# Designing a nanobody against a TfoX/Sxy competence regulator

The target, a TfoX/Sxy family transcriptional regulator of competence genes from Pseudomonadota: MSVVSARELALDFAERIKTLGAISVSRFFGGAGLVVAGVQFGFVMKGSLYLRVNDKTRPNFEALGAAPFTYAGRTDKVTVATYYEAPCDVVDDPDELGRWANEAHCAALAARQRSRSAKRG

The starting binder, a 118-residue nanobody (VHH): QVQLQESGGGLVQAGGSLRLSCAASGTTFSISDMGWYRQAPGKERELVAGINTIGTAIYADSVKSRFTISRDNAKNTVYLQMNSLKPEDTAVYYCAALDRYGDGPSYWGQGTQVTVSS

The two are predicted to dock like this:
Amino acid sequence: MSVVSARELALDFAERIKTLGAISVSRFFGGAGLVVAGVQFGFVMKGSLYLRVNDKTRPNFEALGAAPFTYAGRTDKVTVATYYEAPCDVVDDPDELGRWANEAHCAALAARQRSRSAKRG
Amino acid sequence: QVQLQESGGGLVQAGGSLRLSCAASGTTFSISDMGWYRQAPGKERELVAGINTIGTAIYADSVKSRFTISRDNAKNTVYLQMNSLKPEDTAVYYCAALDRYGDGPSYWGQGTQVTVSS
Repeated sequence: MSVVSARELALDFAERIKTLGAISVSRFFGGAGLVVAGVQFGFVMKGSLYLRVNDKTRPNFEALGAAPFTYAGRTDKVTVATYYEAPCDVVDDPDELGRWANEAHCAALAARQRSRSAKRG
Repeated sequence: QVQLQESGGGLVQAGGSLRLSCAASGTTFSISDMGWYRQAPGKERELVAGINTIGTAIYADSVKSRFTISRDNAKNTVYLQMNSLKPEDTAVYYCAALDRYGDGPSYWGQGTQVTVSS
């Protein structure tokens, strides 16, 4: 079985997520971002889906054993705790995938508002 | 090829703020994911914040809510606003243009020193 690119897998997720309308795919740090109306709510990297979290949703990921995205350079790991790997039980269940993706989109919208305020600097 | 030049570093008291700038030359700025990295003495260089071409930002957990990355395509410049600075933020800060996941950035600036006194 051939290796699926981050873009191809992201397009597959975009077709499978029914709760958000049209999802587009963008380049994101060597992976592929999932974007609705200019707001990225998740990304695919190295075969895994990562979803945006906030303080309300993060415990749900942790309860299922999901870990935050970790950038691994040559010698160090850096944790990016605003994105968590989607649990496989969620990825495999279309209704759950849609629900968790919708929550990720809400978290991303809130973060966009903070970023717009910071750009006035 | 991309050239990156950082500015805005310096000495600041804990609790203070600094704004770093990274001027990019070349036509690849608008299509490059950009990042700020830092290297403290005796430590490896680590990601601080990244921003993709559509403005989506990521932050290391240690700096989230205190630092804000942004980009200005008209000026070919990426910024790092650093608020509520702590002594552990002391490092050389590097601007980088990122190409591929897992390979690290393809282009680096020369670095700007940030020193936070207690």

The site centres on target R27 and F28, on a strand, and F29 in the loop that follows. Target V35, Q40, F43 and Y83 add more strand surface, while Y71, T75, D76 and V78 to A81 contribute loop surface. The starting binder meets the central patch with its three CDR loops and rests framework residues L47 and D61 against target Y71, T79 and A81.

All structures and binding outcomes here are computed predictions, not measurements. Residues are numbered sequentially along each chain, not by an antibody scheme. Each step makes substitutions in the incumbent, the best binder so far, and is judged against it.

Step 1. N52L replaces a CDR2 asparagine that hydrogen-bonds to the backbone of target R27 and rests against target F28. The variant is predicted to be a far weaker binder than the incumbent and is dropped. It has no reliable placement on the target. Leucine cannot make that hydrogen bond, and its branched end may fit poorly so near the target backbone.

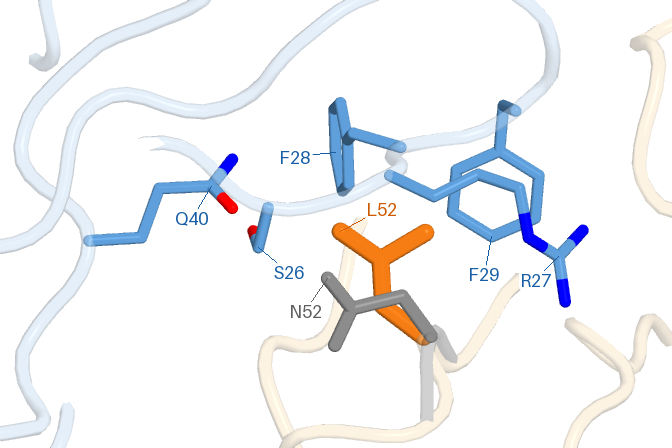
N52L overlaid on the earlier pose, with the old side chain gray, the new one orange, and target residues including R27 and F28 blue. Here and below, any dashes link polar atoms that lie close in one sampled model; some don't hold up in repeat predictions, and the text doesn't count them.

Step 2. N52H puts histidine in place of the same asparagine, beside target R27 and F28. The predicted effect on binding is strongly unfavorable, so the incumbent stays. No convincing complex emerges. Histidine can form hydrogen bonds, which suggests that polarity is not enough here and that the ring is too large.

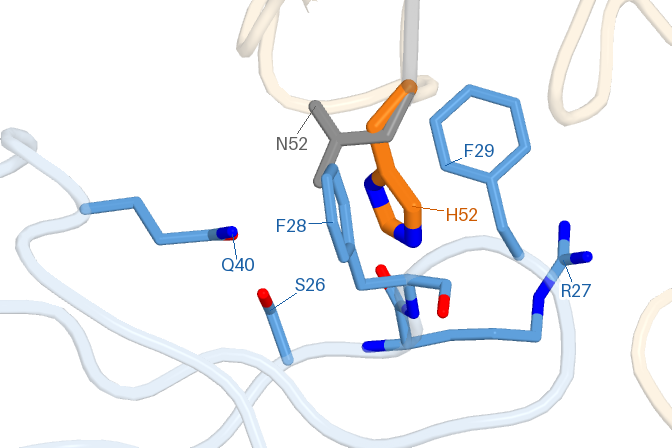
N52H overlaid on the earlier pose, near target R27, F28 and F29.

Step 3. I31L changes a CDR1 residue whose backbone hydrogen-bonds to target R27. Predicted affinity is about the same, and the substitution is not kept. Leucine makes the same bond, as is reasonable for a contact that uses the binder's main chain.

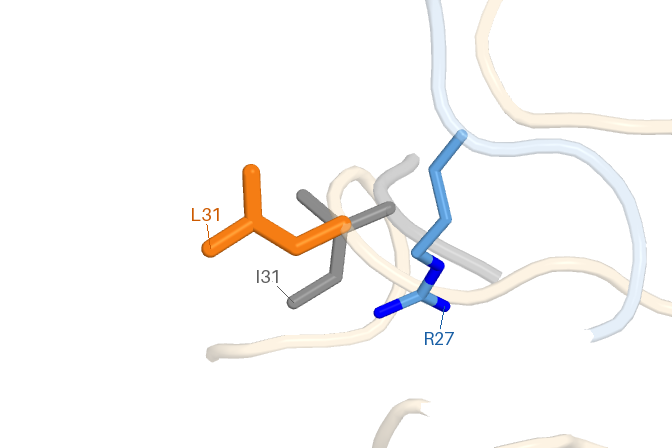
I31L beside target R27.

Step 4. D33Y replaces a CDR1 aspartate that forms a salt bridge with target R27, lies against target F29 and hydrogen-bonds to its backbone. The predicted verdict is a severely impaired binder, and D33 stays. The variant finds no dependable binding position. Tyrosine removes the charge and probably crowds a spot suited to a short hydrogen-bond acceptor.

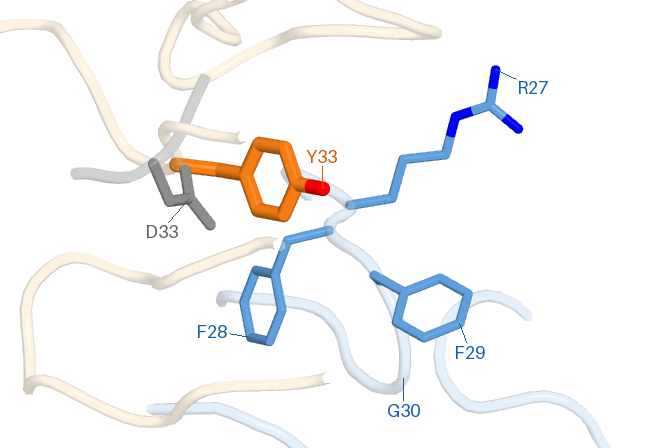
D33Y with target R27, F28, F29 and G30.

Step 5. I54T alters the CDR2 isoleucine that sits against target V35. The complex is expected to form much less readily, and the substitution is discarded. Its geometry is left uncertain. Threonine is smaller and more polar, so it probably covers the hydrophobic valine less well.

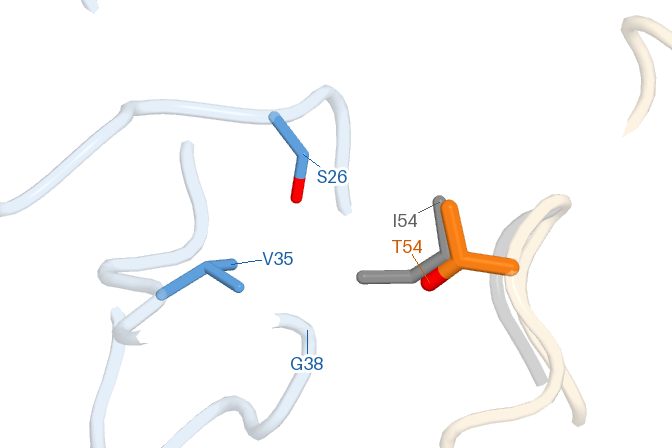
I54T overlaid on the earlier pose, near target S26, V35 and G38.

Step 6. N52G removes the side chain that bonds to the backbone of target R27 and leans on target F28. This helps predicted binding, and the variant becomes the incumbent. Glycine only grazes target F28 and F29, but binder T56 gains a hydrogen bond to target Q40. Given the leucine and histidine results, space seems more valuable here than the asparagine's bond, perhaps because it lets CDR2 settle against the target.

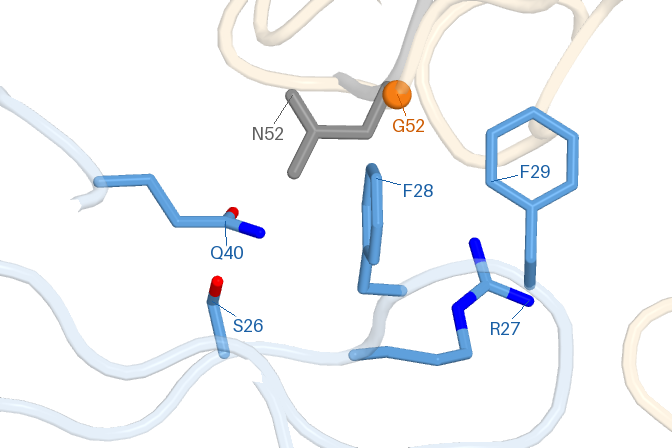
N52G with target R27, F28, F29 and Q40.

Step 7. I31V, T56A and D103G come together. Binder I31 bonds through its backbone to target R27, T56 in CDR2 contacts target F28 and hydrogen-bonds to target Q40, and D103 in CDR3 brushes target Y71. The variant is a weaker predicted binder than the incumbent, and none of the three is kept. V31 and G103 make only faint contact with target R27 and F29, respectively. A56 still meets target Q40 but loses the hydrogen bond and the contact with target F28, which binder D33 now touches. The lost bonds may explain the decline, though no single substitution can be blamed.

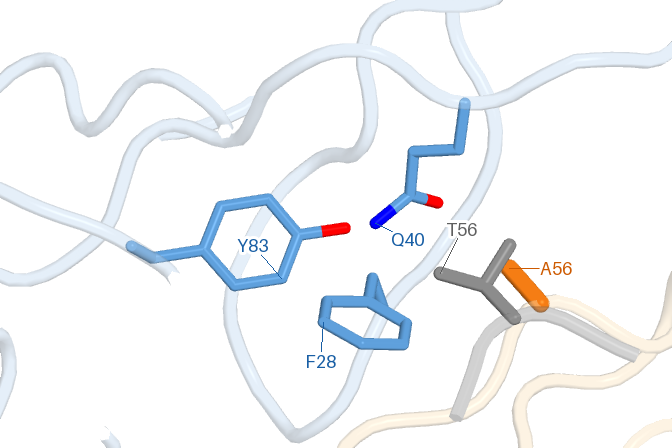
T56A with target F28, Q40 and Y83.

Step 8. T56W puts tryptophan where threonine contacts target F28 and bonds to target Q40. The computed effect is highly unfavorable for binding, and T56 stays. The variant cannot be placed with confidence. The large ring probably overfills the space, besides removing the hydroxyl that suits a glutamine partner.

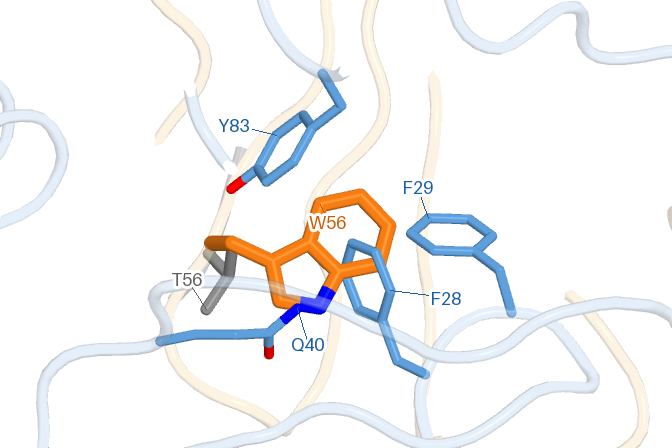
T56W overlaid on the earlier pose, near target F28, Q40 and Y83.

Step 9. Y59M changes a CDR2 tyrosine that lies at the fringe of target T79 and V80. The prediction is an affinity gain, and M59 joins G52 in the incumbent. Methionine touches the same residues just as lightly, so the contacts do not explain the improvement.

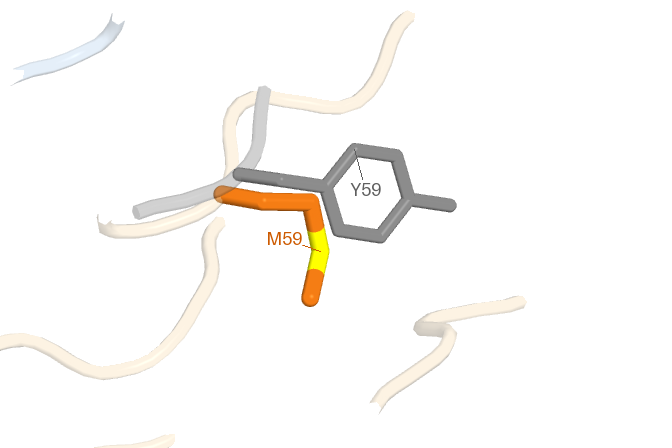
Y59M, with no target residue close enough to be drawn.

Step 10. L98R replaces the CDR3 leucine that rests on target F29. The modelled verdict is a badly impaired binder, so leucine is retained. No trustworthy arrangement of the complex appears. A long, charged side chain is probably a poor substitute for compact hydrophobic contact with this phenylalanine.

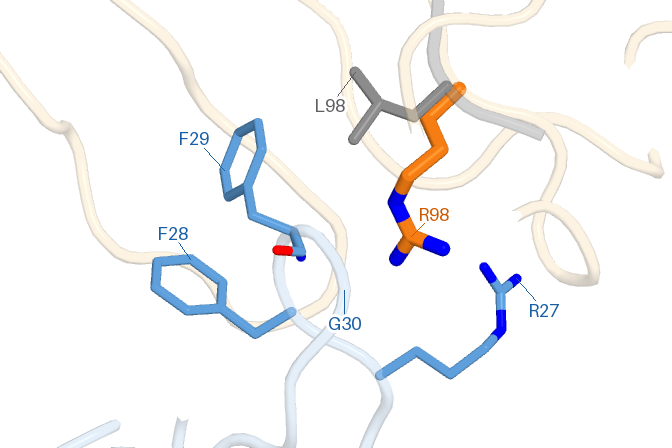
L98R overlaid on the earlier pose, near target R27, F28, F29 and G30.

Step 11. I58L reshapes a CDR2 side chain nestled against target F28, V80 and Y83. The complex is predicted to form more readily, and L58 is carried forward. Leucine keeps those contacts and also reaches target F29. The two side chains are the same size, so moving the branch outward probably gives a better fit to this largely aromatic patch.

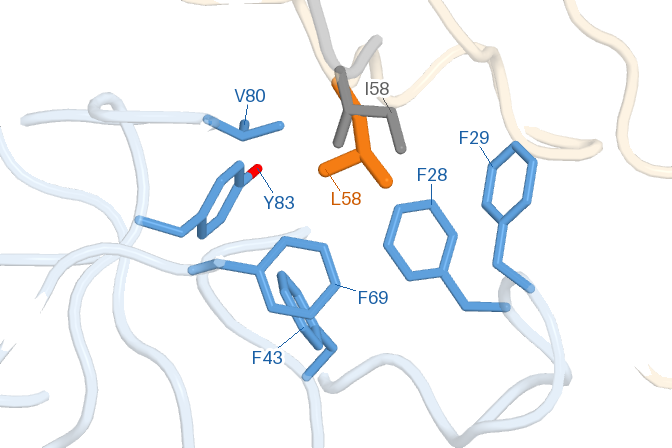
I58L among target F28, F29, F43, F69, V80 and Y83.

Step 12. I51L makes the same exchange at a CDR2 position that only skims target F29. It hurts predicted binding severely and is rejected. The variant has no well-defined docking position. So slight a contact does not explain the loss, but isoleucine may support the shape of CDR2 from within the nanobody.

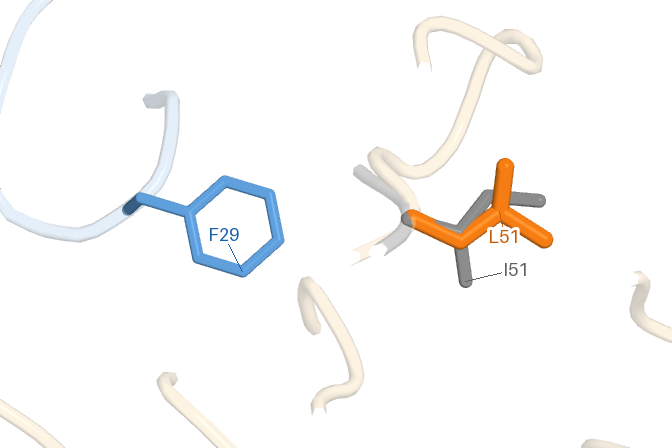
I51L beside target F29.

Step 13. P105L replaces a CDR3 proline in glancing contact with target Y71. This variant is predicted to bind far more weakly than the incumbent and is set aside. Its position on the target is unresolved. Proline restricts the backbone, so its value may lie in shaping CDR3.

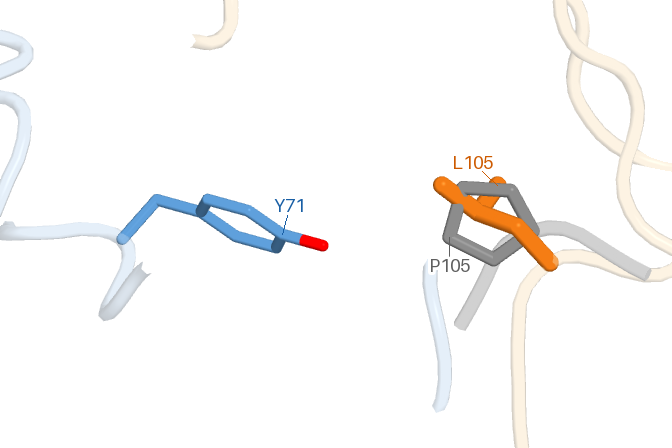
P105L overlaid on the earlier pose, near target Y71.

Step 14. G52N restores the original asparagine where glycine lightly touches target F28 and F29. The predicted effect is very unfavorable for binding, and G52 stays. No reliable complex forms in the model, although the starting design accommodated this same residue. The binder has since acquired L58 and M59, which may favor a fit that leaves less room at position 52.

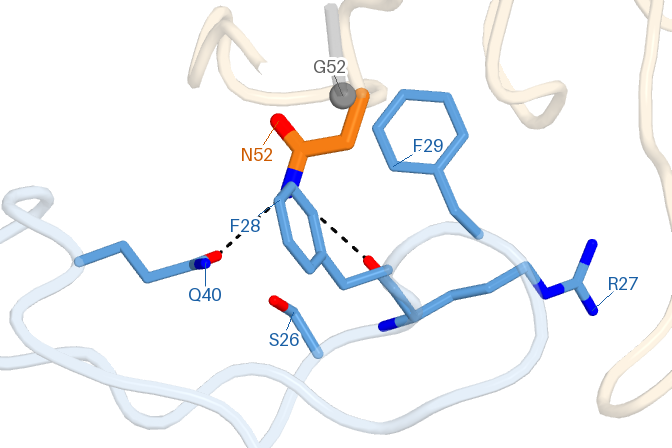
G52N with target R27, F28, F29 and Q40.

Step 15. I54E puts glutamate in place of the isoleucine covering target V35. The prediction flags a large affinity loss, and I54 stays. The binder again lacks a settled placement. Together with the threonine result, this suggests that the valine needs a nonpolar partner.

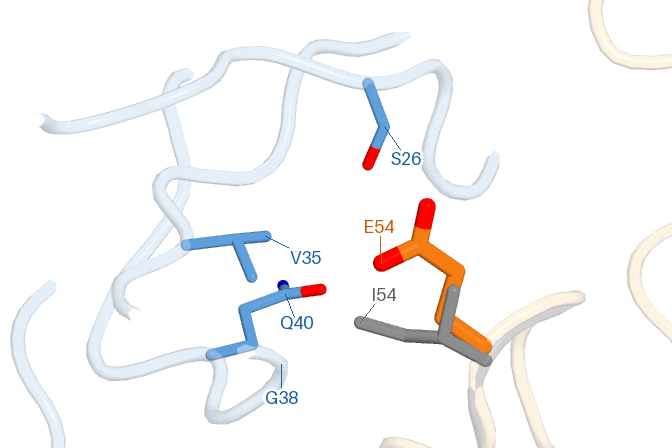
I54E overlaid on the earlier pose, near target V35, G38 and Q40.

Step 16. M59V, R100E and Y101S are made together. Binder M59 brushes target T79 and V80, while in CDR3, R100 has a backbone hydrogen bond to target R27 and Y101 just reaches that arginine. The predicted verdict is an improved binder, and all three enter the incumbent. V59 keeps the light contacts, E100 lies against target R27, and S101 has no consistent partner. In the framework, Y37 takes over from E44 in contacting target T75, R45 gains a main-chain hydrogen bond with target D76, and E44 comes near that aspartate's like charge. Swapping a positive residue for a negative one beside target R27 plausibly helps, but E100 shows no salt bridge, and the credit cannot be divided among the substitutions.

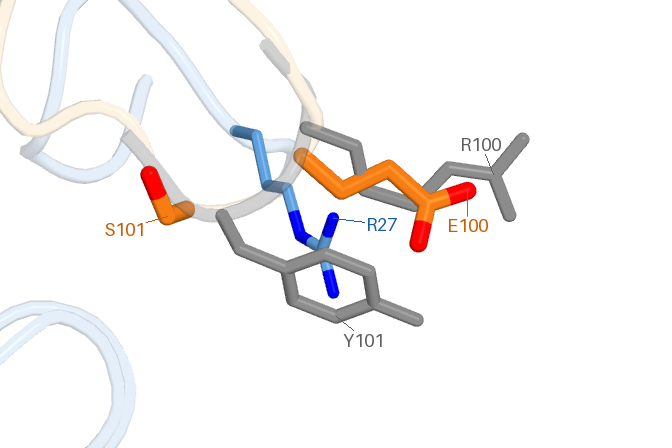
R100E and Y101S beside target R27.

Step 17. T56W is tried on the updated incumbent, where threonine still meets target F28 and hydrogen-bonds to target Q40. The complex is expected to form far less readily, and the substitution is dropped. As in step 8, no credible binding geometry results, suggesting that the intervening changes have made no room for tryptophan.

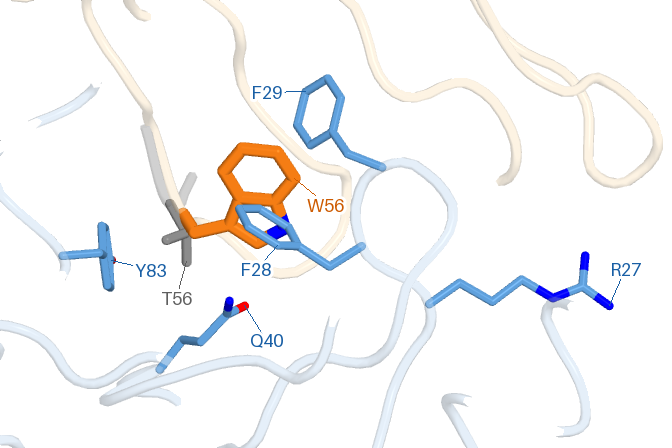
T56W overlaid on the earlier pose, near target R27, F28, Q40 and Y83.

Step 18. I51Y introduces an aromatic ring where isoleucine has marginal contact with target F29. It greatly hurts modelled binding, and I51 stays. The variant's placement is uncertain. Since leucine also fares badly, the position may depend on isoleucine's particular shape, branched close to the backbone.

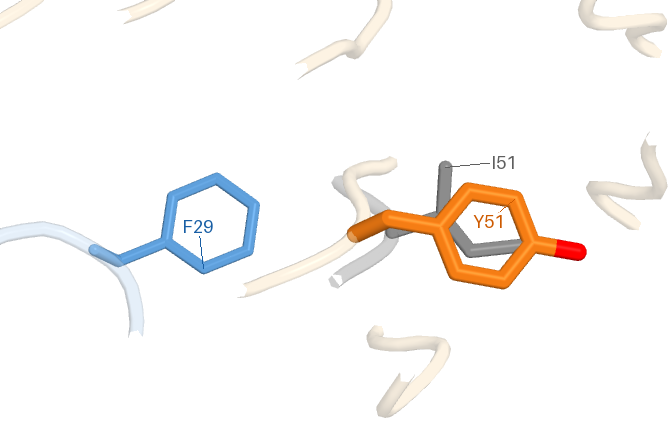
I51Y overlaid on the earlier pose, near target F29.

Step 19. D33I replaces the aspartate that, in this incumbent, lies against target F29 and hydrogen-bonds to its backbone. The variant is predicted to be a much weaker binder and is not kept. It yields no dependable complex. Isoleucine's side chain cannot hydrogen-bond, so this result and the tyrosine one both point to a need for a small acceptor.

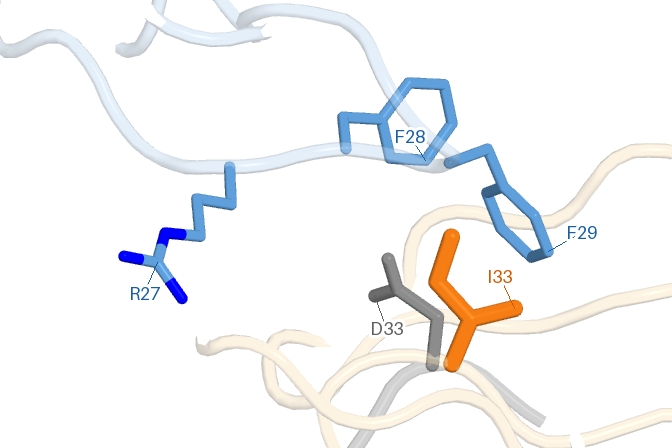
D33I overlaid on the earlier pose, near target R27, F28 and F29.

The best design overall: QVQLQESGGGLVQAGGSLRLSCAASGTTFSISDMGWYRQAPGKERELVAGIGTIGTALVADSVKSRFTISRDNAKNTVYLQMNSLKPEDTAVYYCAALDESGDGPSYWGQGTQVTVSS

It carries N52G, I58L, Y59V, R100E and Y101S. It is predicted to bind far better than the starting nanobody, and its interface is modelled with confidence.

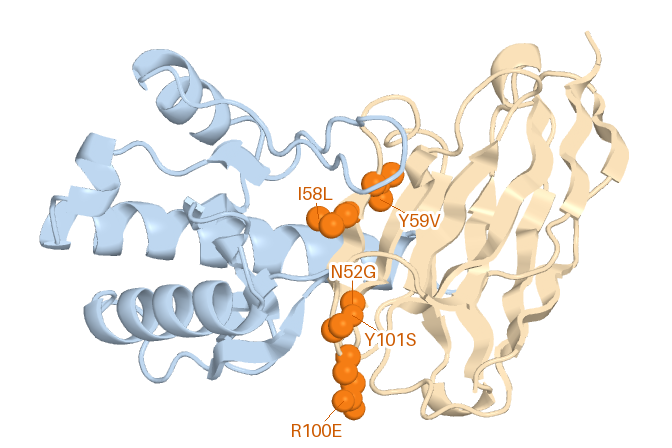
The final complex, with the target pale blue, the binder pale orange and side chains that differ from the start as orange spheres.

The predictions favor a binder that fits closely around target F28 and F29 with modestly sized side chains. Binder L58 lies among target F28, F29, F43, V80 and Y83, binder L98 meets target F29, and binder I54 covers target V35. Short polar residues supply hydrogen bonds, from D33 to the backbone of target F29 and from T56 to target Q40. Glycine is the best residue tried at binder position 52. V59, E100 and S101 are favored as a set, with the glutamate next to target R27.

The modelled interface also extends into the framework, where no substitutions are tested. Binder Y37 and L47 contact target Y71, while binder R45 and D61 pair their backbones with target D76 and T79.

On the binder, the predictions argue against added bulk at 52 or 56, polar or charged replacements at 54, arginine at 98, and large or nonpolar residues at 33. They also favor keeping I51 and P105, which have little contact with the target but may hold the binding loops in shape.